Client: The target is a bacterial SWIM-type domain-containing protein.

Target sequence: MDLPIVVSMNPMLYTDRSGQKWAVSGEHWVEVPDALTLDEVGKYMIVEQRETPAVSRDVRSWQVQGSKGNTYTVTDNGGTWTCTCPGFGWRRKCKHVEAQKNESR

Starting minibinder sequence: QYYYMSPALRRLAHSYIKMLMKHAGETIPDSEDGIFLDEVRDGDDEKNGIVLELKIYFNFYNEDGELEEYYLYMYFDEDGMVVQLKLEEA

Modelled complex:
Amino acid sequence: MDLPIVVSMNPMLYTDRSGQKWAVSGEHWVEVPDALTLDEVGKYMIVEQRETPAVSRDVRSWQVQGSKGNTYTVTDNGGTWTCTCPGFGWRRKCKHVEAQKNESR
Amino acid sequence: QYYYMSPALRRLAHSYIKMLMKHAGETIPDSEDGIFLDEVRDGDDEKNGIVLELKIYFNFYNEDGELEEYYLYMYFDEDGMVVQLKLEEA
């Protein structure tokens, strides 16, 4: 296996029931050392680059950068605020929306 | 005893459970029943950027009809992205 492999989803680390650590992205599973940290995962997996989708002109939108260099889109559509970050998907609120609301006041 | 688990979090946890258990060779029911949020902890692993840890209990009956019980740990960064998982027998 030629490392690092190119993947389409941000990798995460997983420790299974036996204590074996893995780097996981979608259907890709690579065994990694127990001591591997998240900032070292690039030795095993590299995320392919993608262009950010064009922003609709009928709403206000901002590009914000996540802690890993990912770019997310905060949108205000008539007072309905959303974000493309994973946290907003689960909580329906996030720090990116709150920060942008404060800046817009 | 258990924390509230939003429908979105329940679906996310269930999808990870299915993925991890499939990799381990187990068949998990499609039902989201039996998944409970046991602990919520602030993350203290700044080196890895972890700001939140969820400890999720789940169970299922295996092919032999025996109850299996596990904890899924989900670790989140400041963006709310799951960046680490751990599976542990309860």

Consultant: All the structures and binding outcomes we discuss are computed predictions, not measurements.

Client: With the starting design as the reference, what does A8E do?

Consultant: Predicted binding is about unchanged. Ala8, in the binder's first helix, rests against the target's Trp90, whereas glutamate only grazes the target's Gly89 and Arg92. The small alanine contact appears dispensable, and the reference stays.

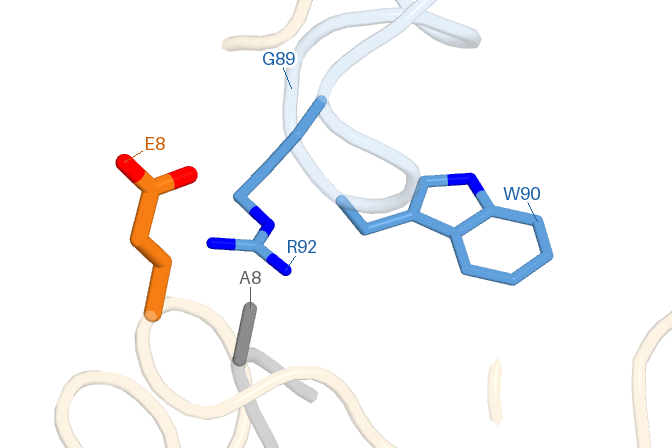
A8E near target Gly89, Trp90 and Arg92, with the old side chain gray, the new one orange and target residues blue. Throughout, dashed lines are the polar contacts of just the one model drawn; the text counts only contacts that most of the models share.

Client: What about L20M, E26Y and K86Y together?

Consultant: This mutant is predicted to bind far worse. In the reference, helix residue Leu20 lies against the target's Tyr14 and Trp29, loop residue Glu26 brushes its Arg17, and Lys86, on the fourth strand, meets its Thr15. The mutant cannot be placed reliably on the target, so its contacts cannot show which mutation is responsible.

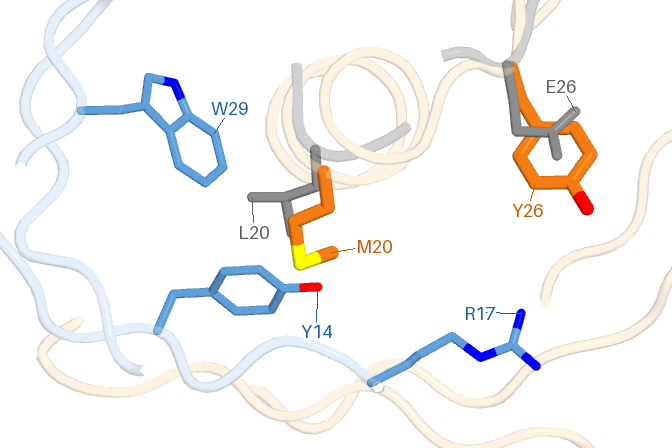
L20M and E26Y with target Tyr14, Arg17 and Trp29.

Client: And E26Y alone?

Consultant: Predicted binding stays much the same. Tyrosine, like glutamate, makes only glancing contact with the target's Arg17. That suggests the triple mutant's trouble comes from L20M, K86Y or the combination.

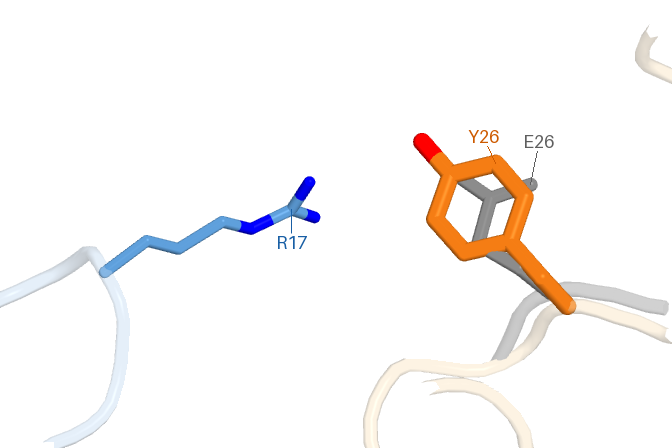
E26Y beside target Arg17.

Client: What happens with G80W?

Consultant: It is expected to bind about as well as the reference. The binder's loop residue Gly80 skims the target's Pro86, Gly87 and Trp90, but tryptophan finds no lasting partner despite its size. Nearby, the salt bridge from binder Glu78 to target Lys95 disappears without evident cost.

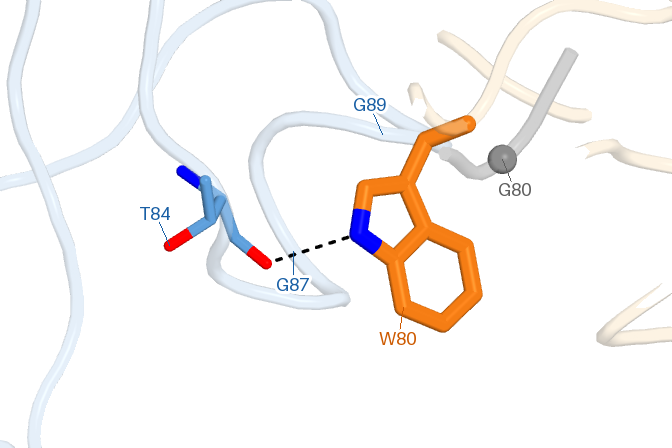
G80W with target Thr84, Gly87 and Gly89.

Client: How does E89Q fare?

Consultant: Predicted binding is essentially unchanged. Glu89, on the binder's fourth strand, hardly reaches the target's Arg17, and neutral glutamine has no stable contact. So loose a charge pairing probably contributes little.

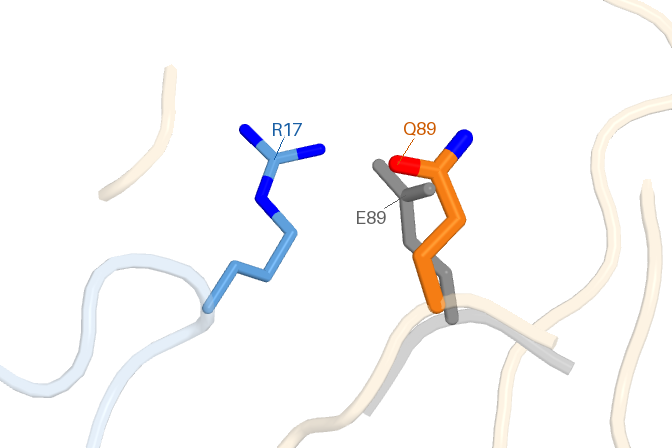
E89Q near target Arg17.

Client: What do L20E, F76H and G80A do together?

Consultant: The mutant is expected to be a far weaker binder, and it has no dependable bound arrangement. L20E puts a charge where leucine meets the target's Tyr14 and Trp29. F76H makes a third-strand ring more polar where it meets the target's Trp90, and G80A adds a methyl group to the loop. Burying a charge among aromatic rings is a plausible cost, but no mutation is isolated.

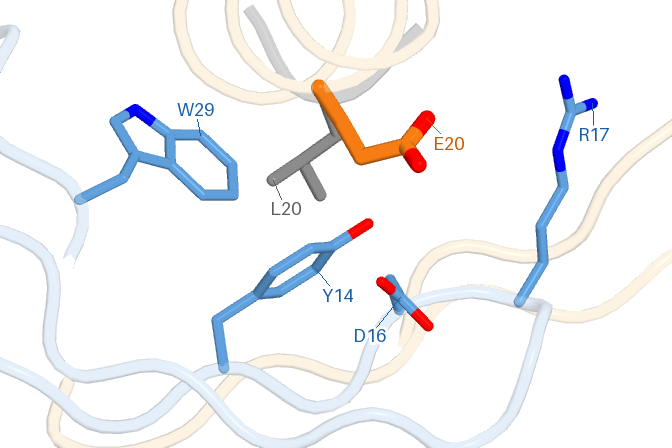
L20E with target Tyr14, Asp16, Arg17 and Trp29.

Client: How about Y16I, K86Y and L87N?

Consultant: Predicted binding is reduced. In the binder's helix, Tyr16 leans on the target's Met12, which isoleucine scarcely reaches. On the fourth strand, Tyr86 loses lysine's contact with target Thr15. Asn87 hydrogen-bonds to target Tyr14, but gives up leucine's packing there and its backbone hydrogen bond with Thr15. Gains elsewhere, including a salt bridge from binder Glu89 to target Arg17, apparently fail to compensate.

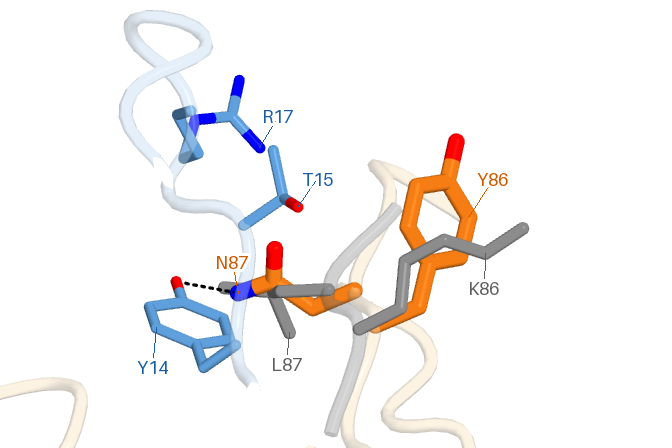
L87N and K86Y with target Tyr14, Thr15 and Arg17.

Client: What is the effect of M19A?

Consultant: It is predicted to bind worse. Met19 extends from the binder's helix to the target's Val24 and Trp29, and alanine holds neither. Binder Asp79 also loses hydrogen bonds to target Gly87 and His96. The likely lesson is that this hydrophobic patch needs a side chain with some reach.

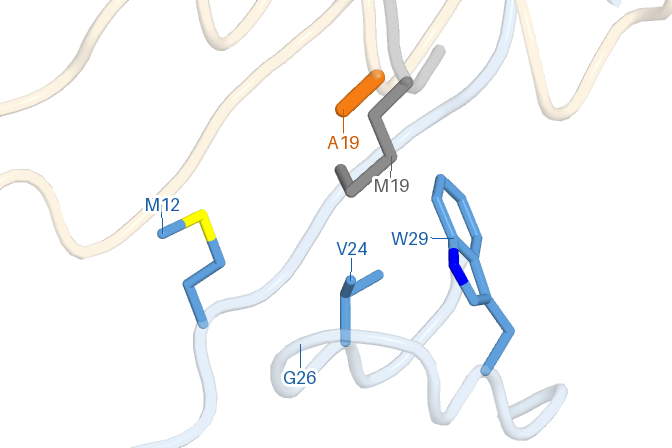
M19A with target Met12, Val24, Gly26 and Trp29.

Client: And L85I?

Consultant: Predicted binding is sharply reduced, with no trustworthy placement on the target. Leu85, on the binder's fourth strand, nestles against the target's Met12 and Tyr14 while its backbone hydrogen-bonds to the target's Leu13 and Thr15. Isoleucine is the same size but branches closer to the backbone, which may upset both the packing and the strand pairing.

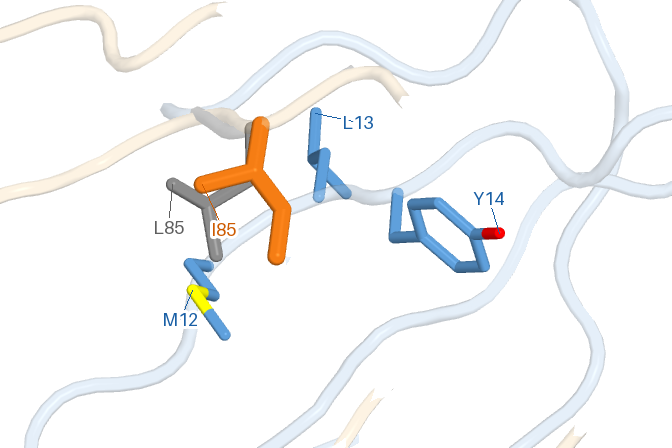
L85I with target Met12, Leu13 and Tyr14.

Client: What does Y70E change?

Consultant: Predicted binding is about the same. Tyr70, on the binder's third strand, lies along the target's Arg17 and hydrogen-bonds to it, while glutamate forms a salt bridge instead. The two ways of holding arginine seem roughly equivalent.

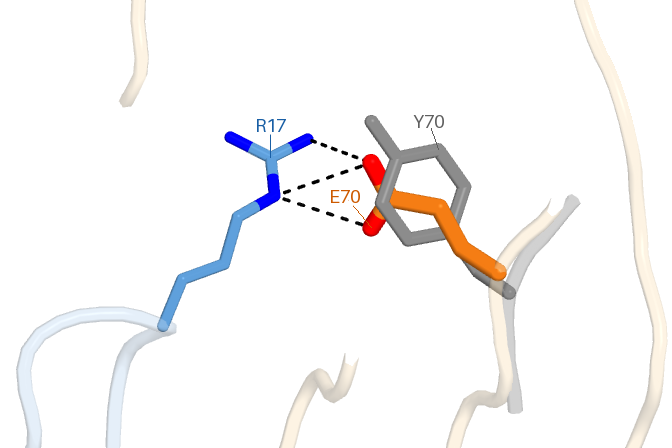
Y70E beside target Arg17.

Client: What about A8E with A13V and Y16V?

Consultant: This helix mutant is expected to be neither stronger nor weaker as a binder. Glu8 now lies against the target's Trp90 and Arg92, position 13 has no persistent contact either way, and Val16 loses tyrosine's contact with target Met12. Binder Met19 and Val82 pick up Met12, which may offset that loss. The starting design is still the reference.

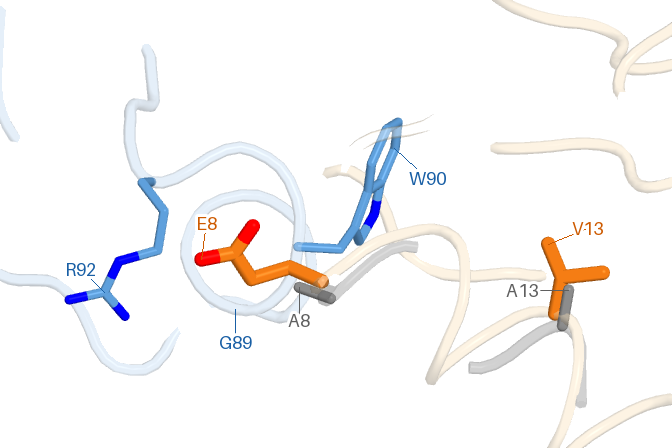
A8E and A13V with target Gly89, Trp90 and Arg92.

Client: How does L20V compare?

Consultant: It is predicted to bind better and becomes the reference. Valine keeps leucine's contact with the target's Tyr14 but no longer reaches its Trp29. No gained contact explains the improvement. Perhaps a compact hydrophobic side chain lets the helix settle more comfortably.

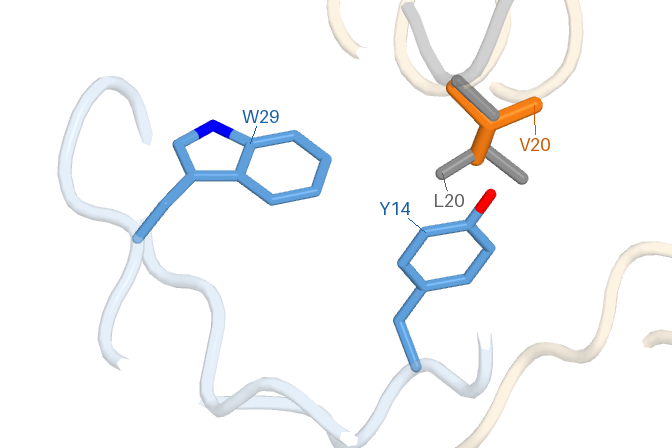
L20V with target Tyr14 and Trp29.

Client: With Val20 carried forward, what does H23M do?

Consultant: The mutant is expected to be a weaker binder. His23, in the binder's helix, sits against the target's Trp22 and Trp29. Methionine keeps those and adds the target's Tyr14 and Val24, but binder Met19 loses Trp29. A flat ring may suit the tryptophans better, or the methionines may compete for room. Touching more residues need not mean a better fit.

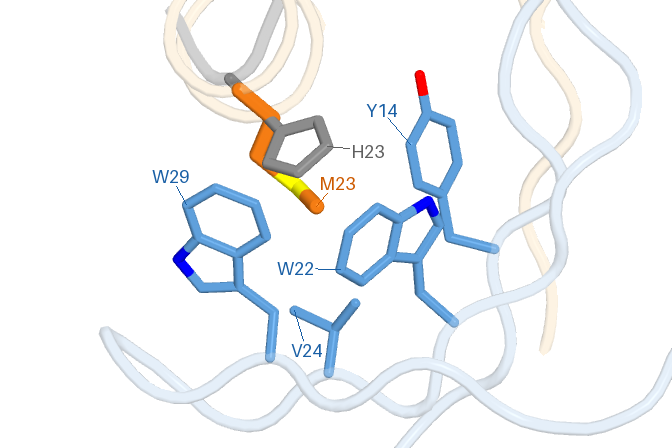
H23M with target Tyr14, Trp22, Val24 and Trp29.

Client: And V20F, F76Y and V82I?

Consultant: Together they are predicted to bind worse. Phe20 spreads from the target's Tyr14 to its Met12 and Trp29, while binder Met19 loses target Val24. Tyr76 gives up the target's Trp90 and merely brushes its Arg91. Loop position 82 shifts its faint contact from target Met12 to Trp90 and Arg91. Crowding at the helix or the lost ring contact could be responsible, but their effects cannot be separated.

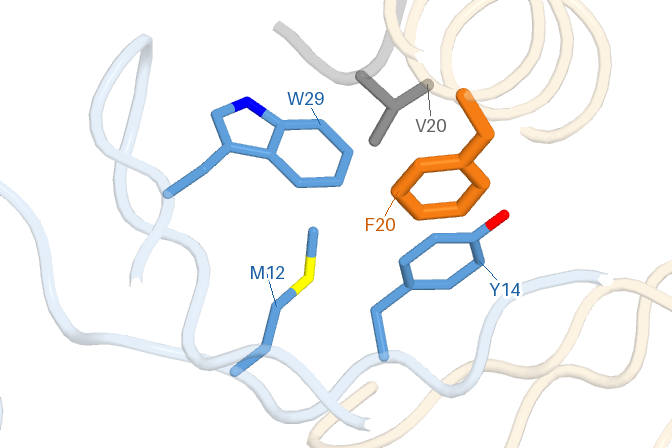
V20F with target Met12, Tyr14 and Trp29.

Client: What comes of E26D, M81T and Q84A?

Consultant: Predicted binding is improved, and all three join Val20 in the reference. Asp26 forms a salt bridge with the target's Arg17, which glutamate only grazes. Loop residue Thr81 keeps methionine's contact with target Pro86 and trades target Asn10 for a hydrogen bond to Tyr72. On the fourth strand, Ala84 meets target Leu13 as glutamine does. The binder's Lys47 and Asn48 also settle against target Thr37. The new polar pairings may help, though no single mutation can take the credit.

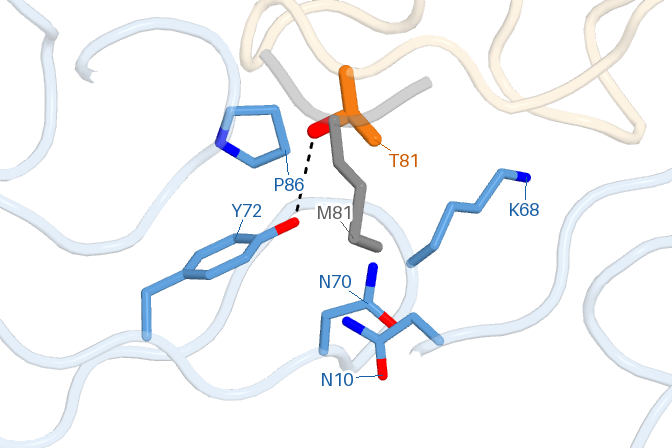
M81T with target Asn10, Tyr72 and Pro86.

Client: On that reference, what about A8E, G43M and E89D?

Consultant: This mutant is expected to be a stronger binder, so it becomes the reference. Asp89 makes a salt bridge with the target's Arg17, where glutamate has only a marginal contact. Glu8 loses alanine's contact with target Trp90, and loop position 43 has no stable partner before or after. Binder Lys47 gains a backbone hydrogen bond with target Asp39, while binder Tyr70 loses its hydrogen bond to Arg17. The salt bridge is an appealing explanation, but E89D is not isolated.

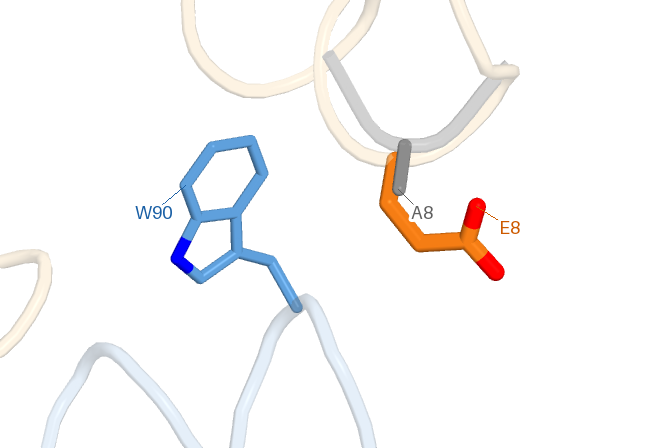
A8E near target Trp90.

Client: What does L87T do?

Consultant: Predicted binding is little changed, and the reference keeps leucine. Threonine preserves the packing against target Tyr14 and the backbone hydrogen bond with target Thr15. It adds a hydrogen bond to Tyr14 but drops leucine's contact with target Arg17. A polar residue thus seems acceptable here when the strand pairing survives, which it does not in the mutant containing L87N.

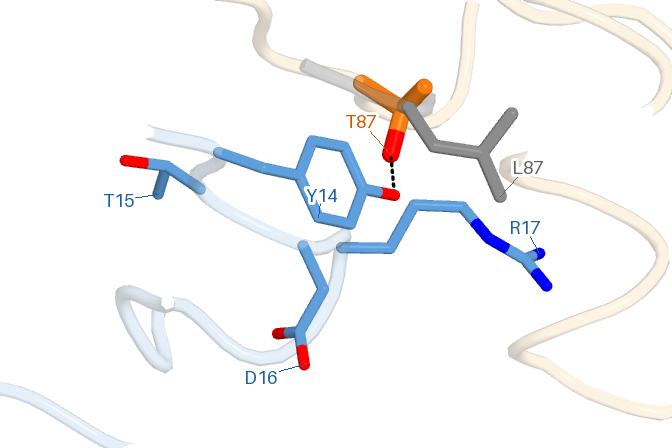
L87T with target Tyr14, Thr15, Asp16 and Arg17.

Client: And V83R?

Consultant: It is predicted to bind about equally well, so the reference stays. Like valine, arginine at this fourth-strand position pairs its backbone with the target's Leu13 and touches its Leu38. It adds a hydrogen bond to the backbone of target Pro11, while binder Glu78 loses its hold on target Ser67. Arginine's hydrocarbon stem may stand in for valine.

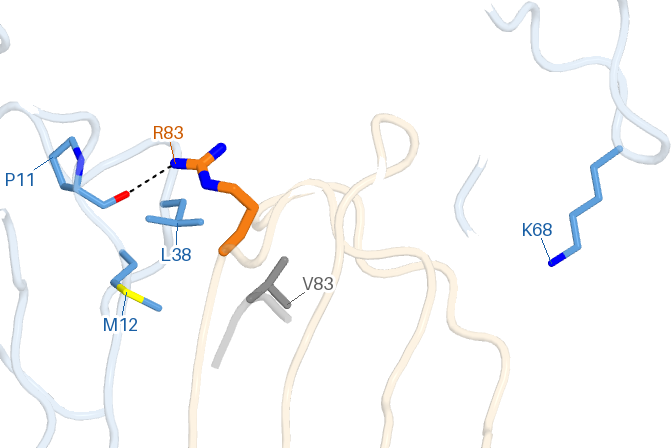
V83R with target Pro11, Met12, Leu38 and Lys68.

Client: Which design is best overall?

Consultant: The one carrying A8E, L20V, E26D, G43M, M81T, Q84A and E89D. It is predicted to bind far better than the starting design, and its interface is modelled with confidence.

Final sequence: QYYYMSPELRRLAHSYIKMVMKHAGDTIPDSEDGIFLDEVRDMDDEKNGIVLELKIYFNFYNEDGELEEYYLYMYFDEDGTVVALKLEDA

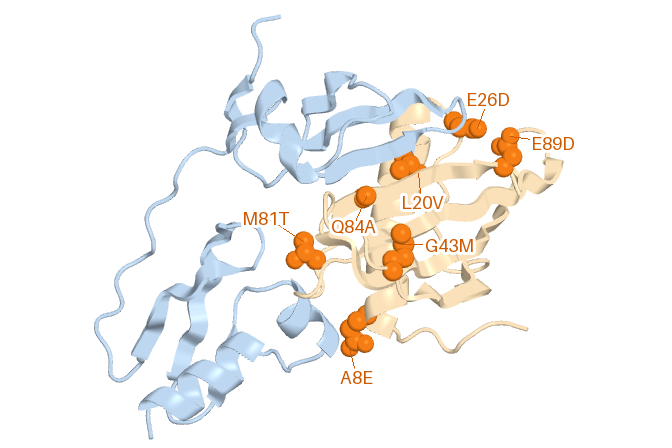
The whole final complex, with the target pale blue, the binder pale orange and side chains that differ from the start as orange spheres.

Client: So what does this target want from a binder?

Consultant: The predictions favor a strand that pairs with the target's Leu13 and Thr15 through the backbone of binder positions 83, 85 and 87. Leucine is favored at 85, where even isoleucine is very costly. Position 83 accepts valine or arginine, and 87 leucine or threonine.

Alongside it, they favor a helix fitted to the target's Tyr14, Trp22 and Trp29, with long methionine at 19, compact valine at 20 and histidine at 23. Alanine at 19 and methionine at 23 are best avoided. Methionine, glutamate and phenylalanine at 20 are suspect, although each appears only with other mutations. The same caution applies to replacing binder Phe76, which lies against target Trp90.

Around that core, the favored design places acidic residues by the target's positive charges: binder Glu78 and Asp79 at Lys95, and binder Asp89 at Arg17. The Asp26 salt bridge and Thr81 hydrogen bond are not evident in the final interface, so their value is less certain. Extra bulk at binder loop positions 26 and 80 brings no predicted gain. Overall, the predictions favor intact strand pairing, closely fitted hydrophobic side chains and well-placed charges.